The target is a DUF241 domain-containing protein from Eucalypteae.

Target sequence: MAISSSKCGSNCHVRSISLPSRSHPTTLRIVDLINKLQSSWDEASTSSSGSICARLSGLEGVYVCLDDLLNIRSTQQTLSCSQREEFINELLDGSIQLLDVCDYIRQTLSCLKEQVSALQSALRRRKGESGIEMGVAEYTNFRKRMKKDTKRLMAVLRKMAAKFEDGQLENEDHHLSSVMRVVRDANLLSTSIFQSLLSFMAIQMSRPNRQISKWSIVSKLVHSKGAISCDEEDKQEAVNELESVDCTLTTMCKHMSREGADIEKLQVTQCKLEDLEIGIGRIEDALEGLYRCLIGTRASLLNIMSQ

Starting minibinder sequence: MTKEEFKKKMIELIEKSLELVEEMEEIVEAYSNEENKKYTASIALDLAWAGLYLDRAEDIVEEMN

In silico complex, binder last:
Amino acid sequence: MAISSSKCGSNCHVRSISLPSRSHPTTLRIVDLINKLQSSWDEASTSSSGSICARLSGLEGVYVCLDDLLNIRSTQQTLSCSQREEFINELLDGSIQLLDVCDYIRQTLSCLKEQVSALQSALRRRKGESGIEMGVAEYTNFRKRMKKDTKRLMAVLRKMAAKFEDGQLENEDHHLSSVMRVVRDANLLSTSIFQSLLSFMAIQMSRPNRQISKWSIVSKLVHSKGAISCDEEDKQEAVNELESVDCTLTTMCKHMSREGADIEKLQVTQCKLEDLEIGIGRIEDALEGLYRCLIGTRASLLNIMSQ
Amino acid sequence: MTKEEFKKKMIELIEKSLELVEEMEEIVEAYSNEENKKYTASIALDLAWAGLYLDRAEDIVEEMN
């Protein structure tokens, strides 16, 4: 927790002028936020929309603090020197890469939301099996394209992370070195969180045996030790709404081809689609907040360059 | 040129372009070392984006009515 320095920093208009023997309090706060985010996601094997939203909101908080850091006078003075133009350009390049990824995902989620709405309408109209089958086919085709695009975007994220890791770090100025390190760490964290969002969007072709095997292993550990009873509750809360809909549609279509429409299965599907729509909306809201923070950070960098 | 001729030609050229992007990615990976990583990492990232956008263009062409 920070701890006493963050409390002091909020009201002290003169403390920042002395020679601190350690890193700036804002830098330490950013590191603390990053560490908290990383530790929280080690608990889940399957991500739900809720855990994705929490990660995105935490990442937004990191970039809010990073913007504060970039607006500190000493940071601006260090970065505005002409010998540092290469560093600012590297930071600007990183920011636009993250904005491009964020914008791509926002477009994909918007299209997914439209597809969910169209499928919900097809199910509600009750126009018989033909109308339902057409709606499901359109949704299924979109999901296949979405999974394919997500695989390629995952490759982009891996290359982006490698580029961030290889970024230059000059150590002559301790404050500059700290700023560059926390920016790199925040950007790397962003790639990791975007990768988890892409995994939620259905990168994995989960085989029933593989998922059953994983669940069976956890169940055996819980029974044999007894001290790990919490794992089942965490596992239940990490239900992936997209995967749930995909599986439910497969089951519904198999039954329909044999017996025709079943009101009970249609109602289950509608409930799952409602849960998914809510989850998509929450992810969109969290991603919008992050997107605005990334734009703000880029604006701060451009302002420094104009000095 | 008919719609069907356009789609067939565009898909063919996009698929060839994707093969070239993959070949360039392999060359960049094989050439990369600790001394040139700064440049090869940037090239690899741009090639990954190029592949992504070629896939998008192909999807749009396939969906034309």

All structures and binding outcomes here are computational predictions, and none has been measured.

Round 1 makes two substitutions on the binder's second helix, L52W and D55E. L52 lies against the target's Y104, R152 and L153, while D55 forms a salt bridge with R152 and sits near the like charge of D149. Predicted affinity falls, and the starting design remains the running best. The variant cannot be placed reliably on the target. Tryptophan may be too large for the leucine's space, though the longer acid could also contribute.

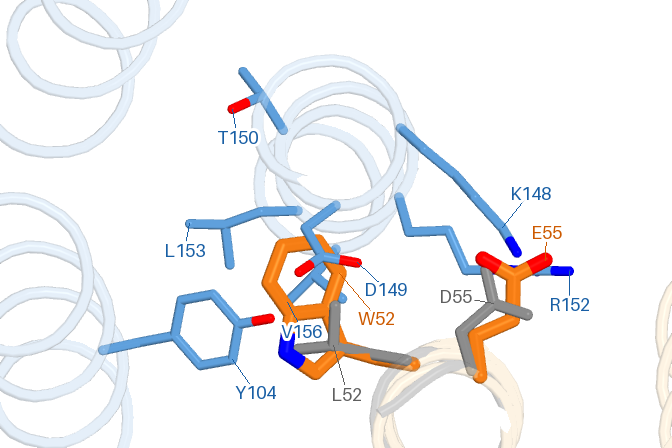
L52W and D55E, overlaid on the earlier design's pose near target Y104, D149, R152 and L153, with old side chains gray, new ones orange and target residues blue. Throughout, dashed lines are the polar contacts of just the one model drawn; the text goes by what most predictions agree on, which may be fewer bonds.

Round 2 combines L18N, A48Y and E63Y. Binder L18 only grazes target R152, A48 rests on target V156, and E63 pairs with target R145. Predicted affinity falls sharply, with no trustworthy pose to inspect. Crowding at position 48, a lost salt bridge and a polar residue replacing a leucine that may support the binder's fold are all plausible causes.

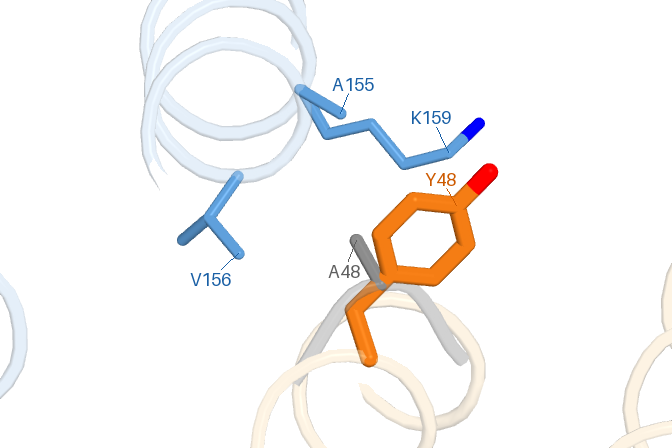
A48Y beside target A155, V156 and K159.

Round 3 tries K38S, A48F and D55E. On the target, these binder residues respectively brush E86, rest on V156 and pair with R152. The result is a fall in predicted affinity, again without a dependable pose. Both variants with an aromatic ring at 48 have lost ground, which suggests limited room there, but D55E also appears in two losing variants.

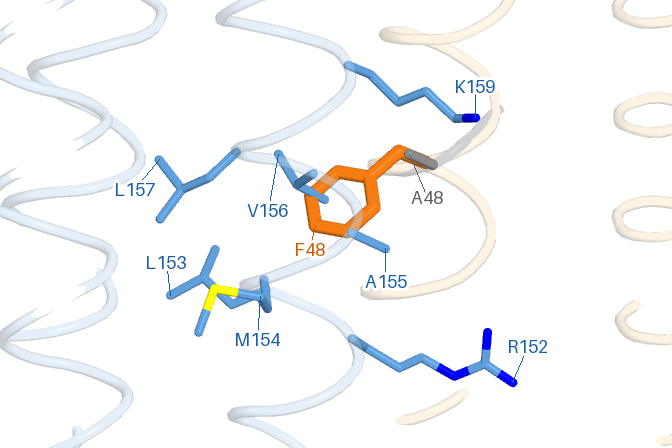
A48F, overlaid on the earlier design's pose, with target R152, A155, V156 and K159.

Round 4 brings A44Q and D59N. Binder A44 touches target K159, and D59 lies against target R145, forming a salt bridge with K148 close to the acidic D149. Predicted affinity rises, making this the running best. Q44 keeps the K159 contact, while N59 stays against R145 and hydrogen-bonds to D149. Turning a repulsion into a hydrogen bond probably outweighs the lost salt bridge, although the glutamine may share the credit.

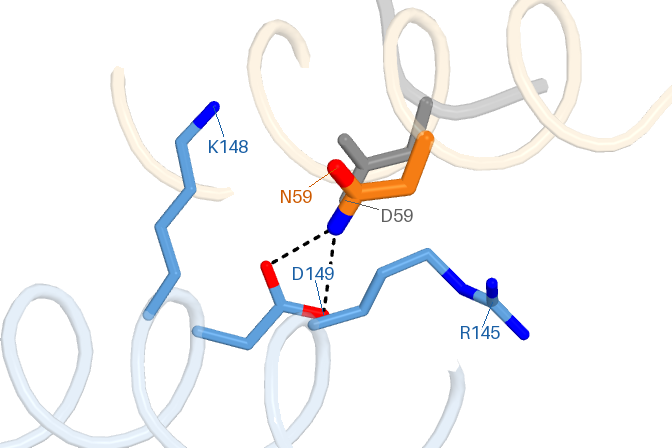
D59N among target R145, K148 and D149.

Round 5 makes a single substitution on the binder's first helix, E22H, where the glutamate just reaches target R152. Predicted affinity is essentially unchanged, and the substitution is not kept. H22 has no persistent contact with the target, so this position seems peripheral.

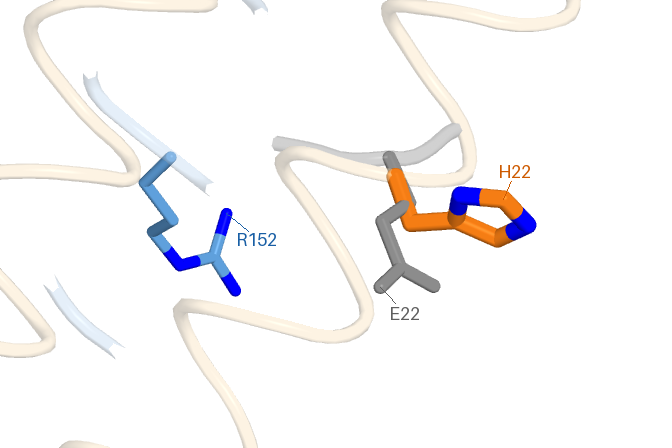
E22H and target R152.

Round 6 tests G51A on the second helix, where the glycine's backbone hydrogen-bonds to target R152. Predicted affinity rises, and the alanine joins the running best. A51 now packs against R152. The gain belongs to one added methyl group, which may work by supplying contact surface or by steadying the helix, since alanine favors helical structure much more than glycine does.

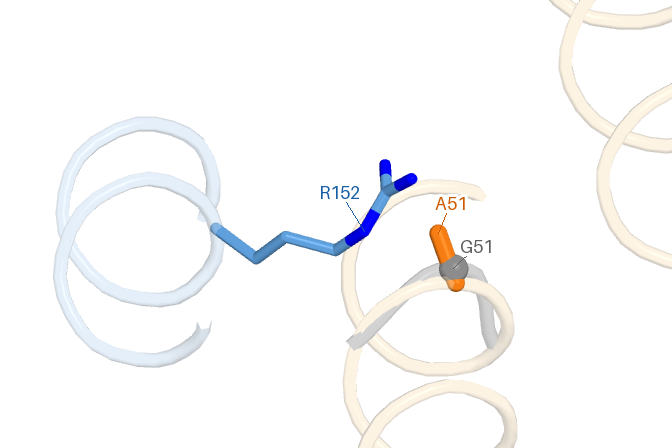
G51A next to target R152.

Round 7 introduces R56F, N59W and E63D. Binder R56 leans on target Y104, N59 touches target R145 and bonds to D149, and E63 pairs with that same arginine. There is a large fall in predicted affinity. F56 still meets Y104, and W59 spreads across target F142, R145 and D149 without the hydrogen bond. D63 makes no stable contact, and binder K37 leaves target D166. Added aromatic surface apparently fails to replace the lost polar interactions.

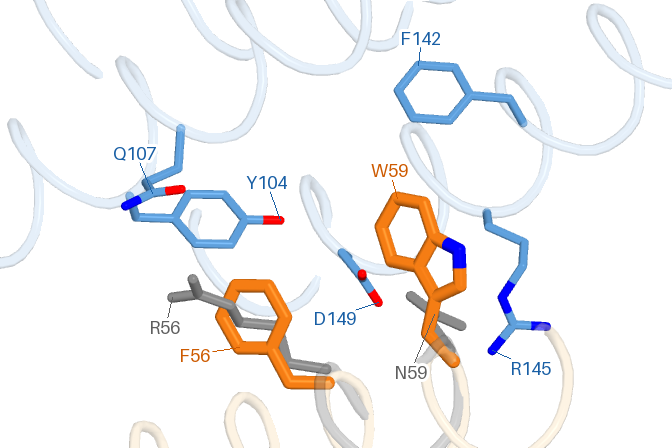
N59W and R56F with target Y104, Q107, F142, R145 and D149.

Round 8 pairs D55M with R56V. In the running best, D55 bridges to target K148 and R152 near D149, and R56 lies on target Y104. Predicted affinity falls. M55 touches K148, D149 and R152, and V56 still reaches Y104, but position 55's salt bridges are gone, as is one from binder E58 to K148. Methionine may be a poor partner for this charged patch, or valine, a weak helix former, may be the costly change.

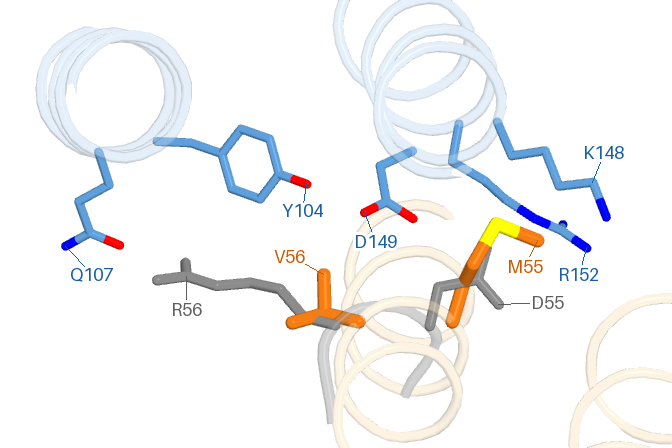
D55M and R56V facing target Y104, Q107, K148, D149 and R152.

Round 9 makes Q44S and D55Q. Binder Q44 rests against target K159, and D55 has its salt bridges to target K148 and R152. Predicted affinity rises, and both substitutions are carried forward. S44 hydrogen-bonds to K159, while Q55 lies along K148 and R152 and hydrogen-bonds to the arginine. An amide plausibly avoids repulsion from target D149 while keeping polar bonding that methionine lacks, though the serine could also explain the gain. Binder E58 again loses its salt bridge, so that pair looks dispensable.

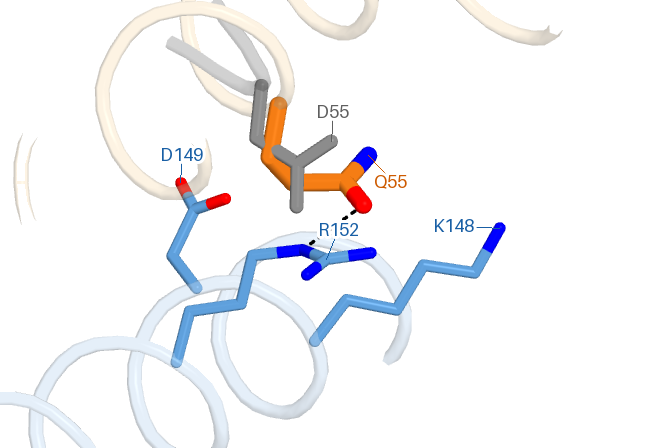
D55Q with target K148, D149 and R152.

Round 10 applies A51S and Q55D, at binder positions that both touch target R152, with Q55 also meeting K148. This time predicted affinity falls. S51 keeps its contact, D55 regains both salt bridges along with its closeness to target D149, and binder E58 pairs with K148 again. More salt bridges thus need not mean tighter predicted binding. The result fits a preference for the amide at 55, although serine may also weaken the helix.

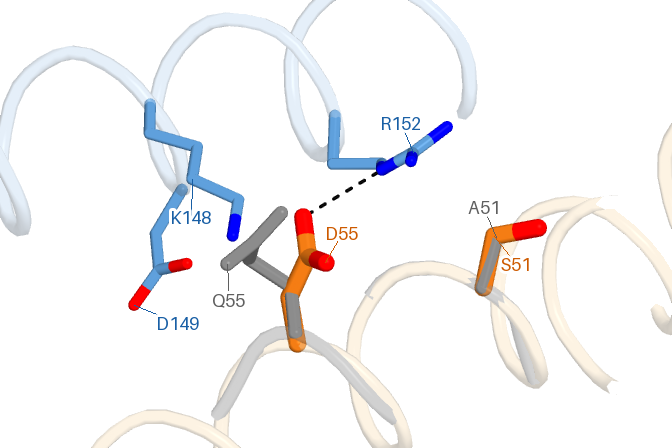
Q55D and A51S near target K148, D149 and R152.

Round 11 tries S42D and E63P. Binder S42 hydrogen-bonds to target K163, and E63, in the loop after the second helix, forms a salt bridge with target R145. Predicted affinity holds about level, so the running best stands. D42 makes a salt bridge to K163, which binder L45 now also touches, and P63 rests on R145 without a charge pair. The substitutions may each be neutral, or they may cancel.

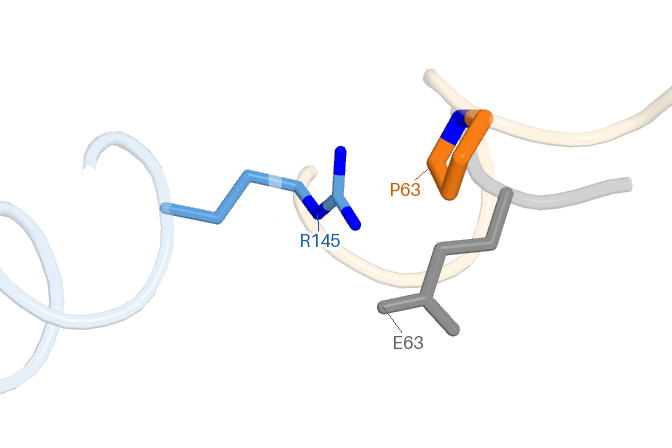
E63P beside target R145.

Round 12 takes S42D and E63P again and adds T2S. Binder T2 has no lasting target contact, while S42 and E63 engage target K163 and R145 as before. Predicted affinity hardly moves, and nothing is kept. S2 stays clear of the target, D42 pairs with K163, and P63 lies on R145. The change at position 2 appears to matter little.

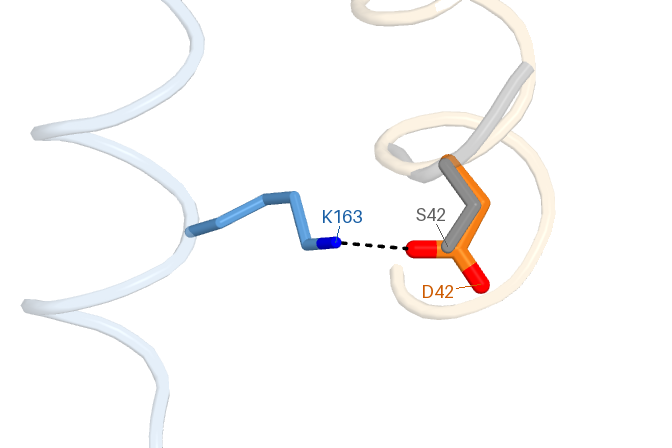
S42D beside target K163.

Round 13 combines L20N, E25Q and E63P. On the binder's first helix, L20 makes no regular target contact and E25 skims target K159, while in the loop E63 still pairs with target R145. Predicted affinity rises, and all three enter the running best. N20 remains off the interface, Q25 still only skims K159, and P63 sits against R145. Binder Q55 gains contact with target D149, while A51 slips almost off R152. These contacts do not explain the gain, and no one substitution can be credited.

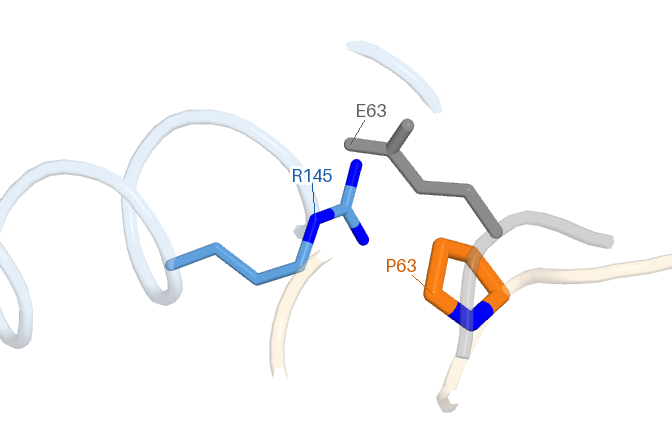
E63P with target R145.

Round 14 alters the middle of the second helix with A48L, A51D and L52M. Binder A48 sits on target V156, A51 grazes target R152, and L52 nestles among target Y104, D149, R152 and L153. Predicted affinity falls steeply. L48 reaches target A155 as well as V156, D51 forms a salt bridge with R152, and M52 keeps the leucine's partners except D149. Elsewhere, binder K37 loses target D166, and Q55 loses K148 and D149. Larger central side chains may shift the helix and spoil contacts farther along it.

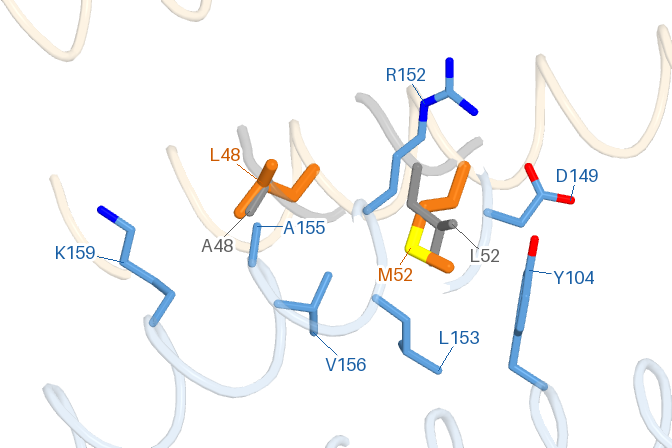
L52M and A48L against target Y104, R152, L153, A155 and V156.

Round 15 makes L45Q and W49I. Binder L45 contacts target Q97, V156, K159 and M160, while W49 hydrogen-bonds to Q97 and covers target D100, V101, L153 and V156. The fall in predicted affinity is large. Q45 hydrogen-bonds to target Q97 and K163 but leaves V156 and M160, and I49 touches only V156. Binder L52 trades target D149 for V156. The likely cost is lost hydrophobic burial, which the new hydrogen bonds do not repay.

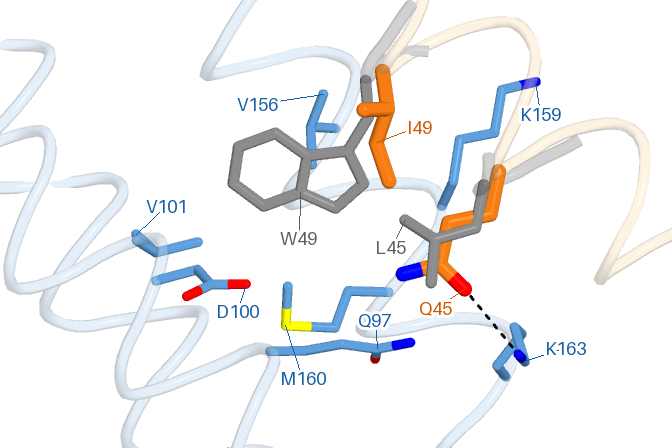
L45Q and W49I with target Q97, D100, V101, V156, M160 and K163.

Round 16 introduces A51D, N59K and P63Q. Binder A51 lightly touches target R152, N59 hydrogen-bonds to target D149 and the backbone of R145, and P63 rests on that arginine. Predicted affinity falls a long way. K59 forms a salt bridge with D149, but D51 and Q63 scarcely reach their arginines. Binder L52 and Q55 lose D149, and Q55 also loses K148, although binder A48 gains target K159 and binder Y53 gains target Y104. Lysine may sit badly so near the target's R145 and K148, and aspartate at 51, present in two large losses, is also suspect.

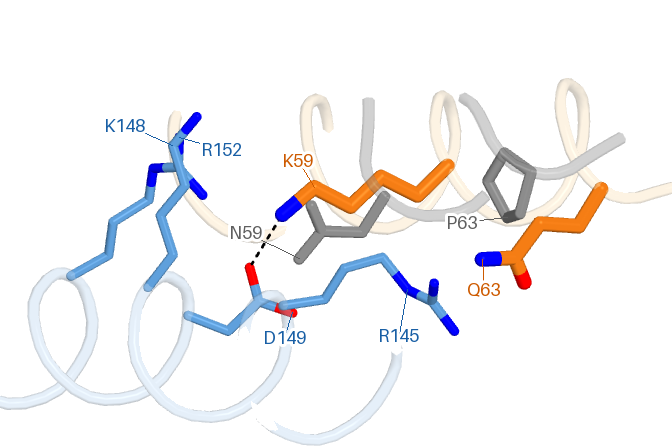
N59K and P63Q near target R145, K148, D149 and R152.

The best design overall is the one from round 13, with predicted affinity far above that of the start and a confidently modelled interface. It carries L20N, E25Q, A44S, G51A, D55Q, D59N and E63P.

Final sequence: MTKEEFKKKMIELIEKSLENVEEMQEIVEAYSNEENKKYTASISLDLAWAALYLQRAENIVEPMN

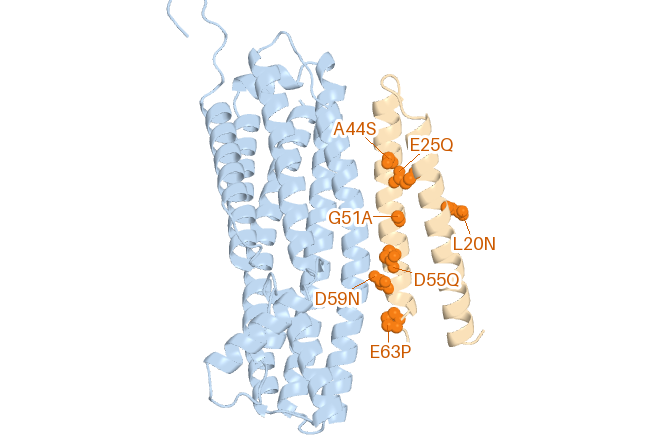
The whole final complex, with the target pale blue, the binder pale orange and side chains that differ from the start as orange spheres.

The predictions favor a binder helix with a closely fitted hydrophobic center. Binder L45, W49 and L52 cover the target surface formed by V101, Y104, L153, V156 and M160, with the tryptophan also bonding to Q97. Alanine suits binder positions 48 and 51, and G51A is the only gain isolated to one substitution. Every variant that enlarges either alanine or replaces L45, W49 or L52 loses predicted affinity, though always with other changes present.

Where the target mixes charges, at R145, K148, D149 and R152, the predictions favor neutral amides, with glutamine at binder position 55 and asparagine at 59. Variants with an acid or methionine at 55, or tryptophan or lysine at 59, fare worse, again in combinations. Around the rim, the best design uses mostly polar side chains, each meeting a target partner: K37 with D166, K38 with E86 and E90, S42 with K163, S44 with K159, R56 with Y104 and Q107, and E62 and P63 with R145. On this evidence, the things to avoid are extra bulk in the center, loss of the leucine and tryptophan packing, and salt bridges that place a charged side chain next to a like charge on the target.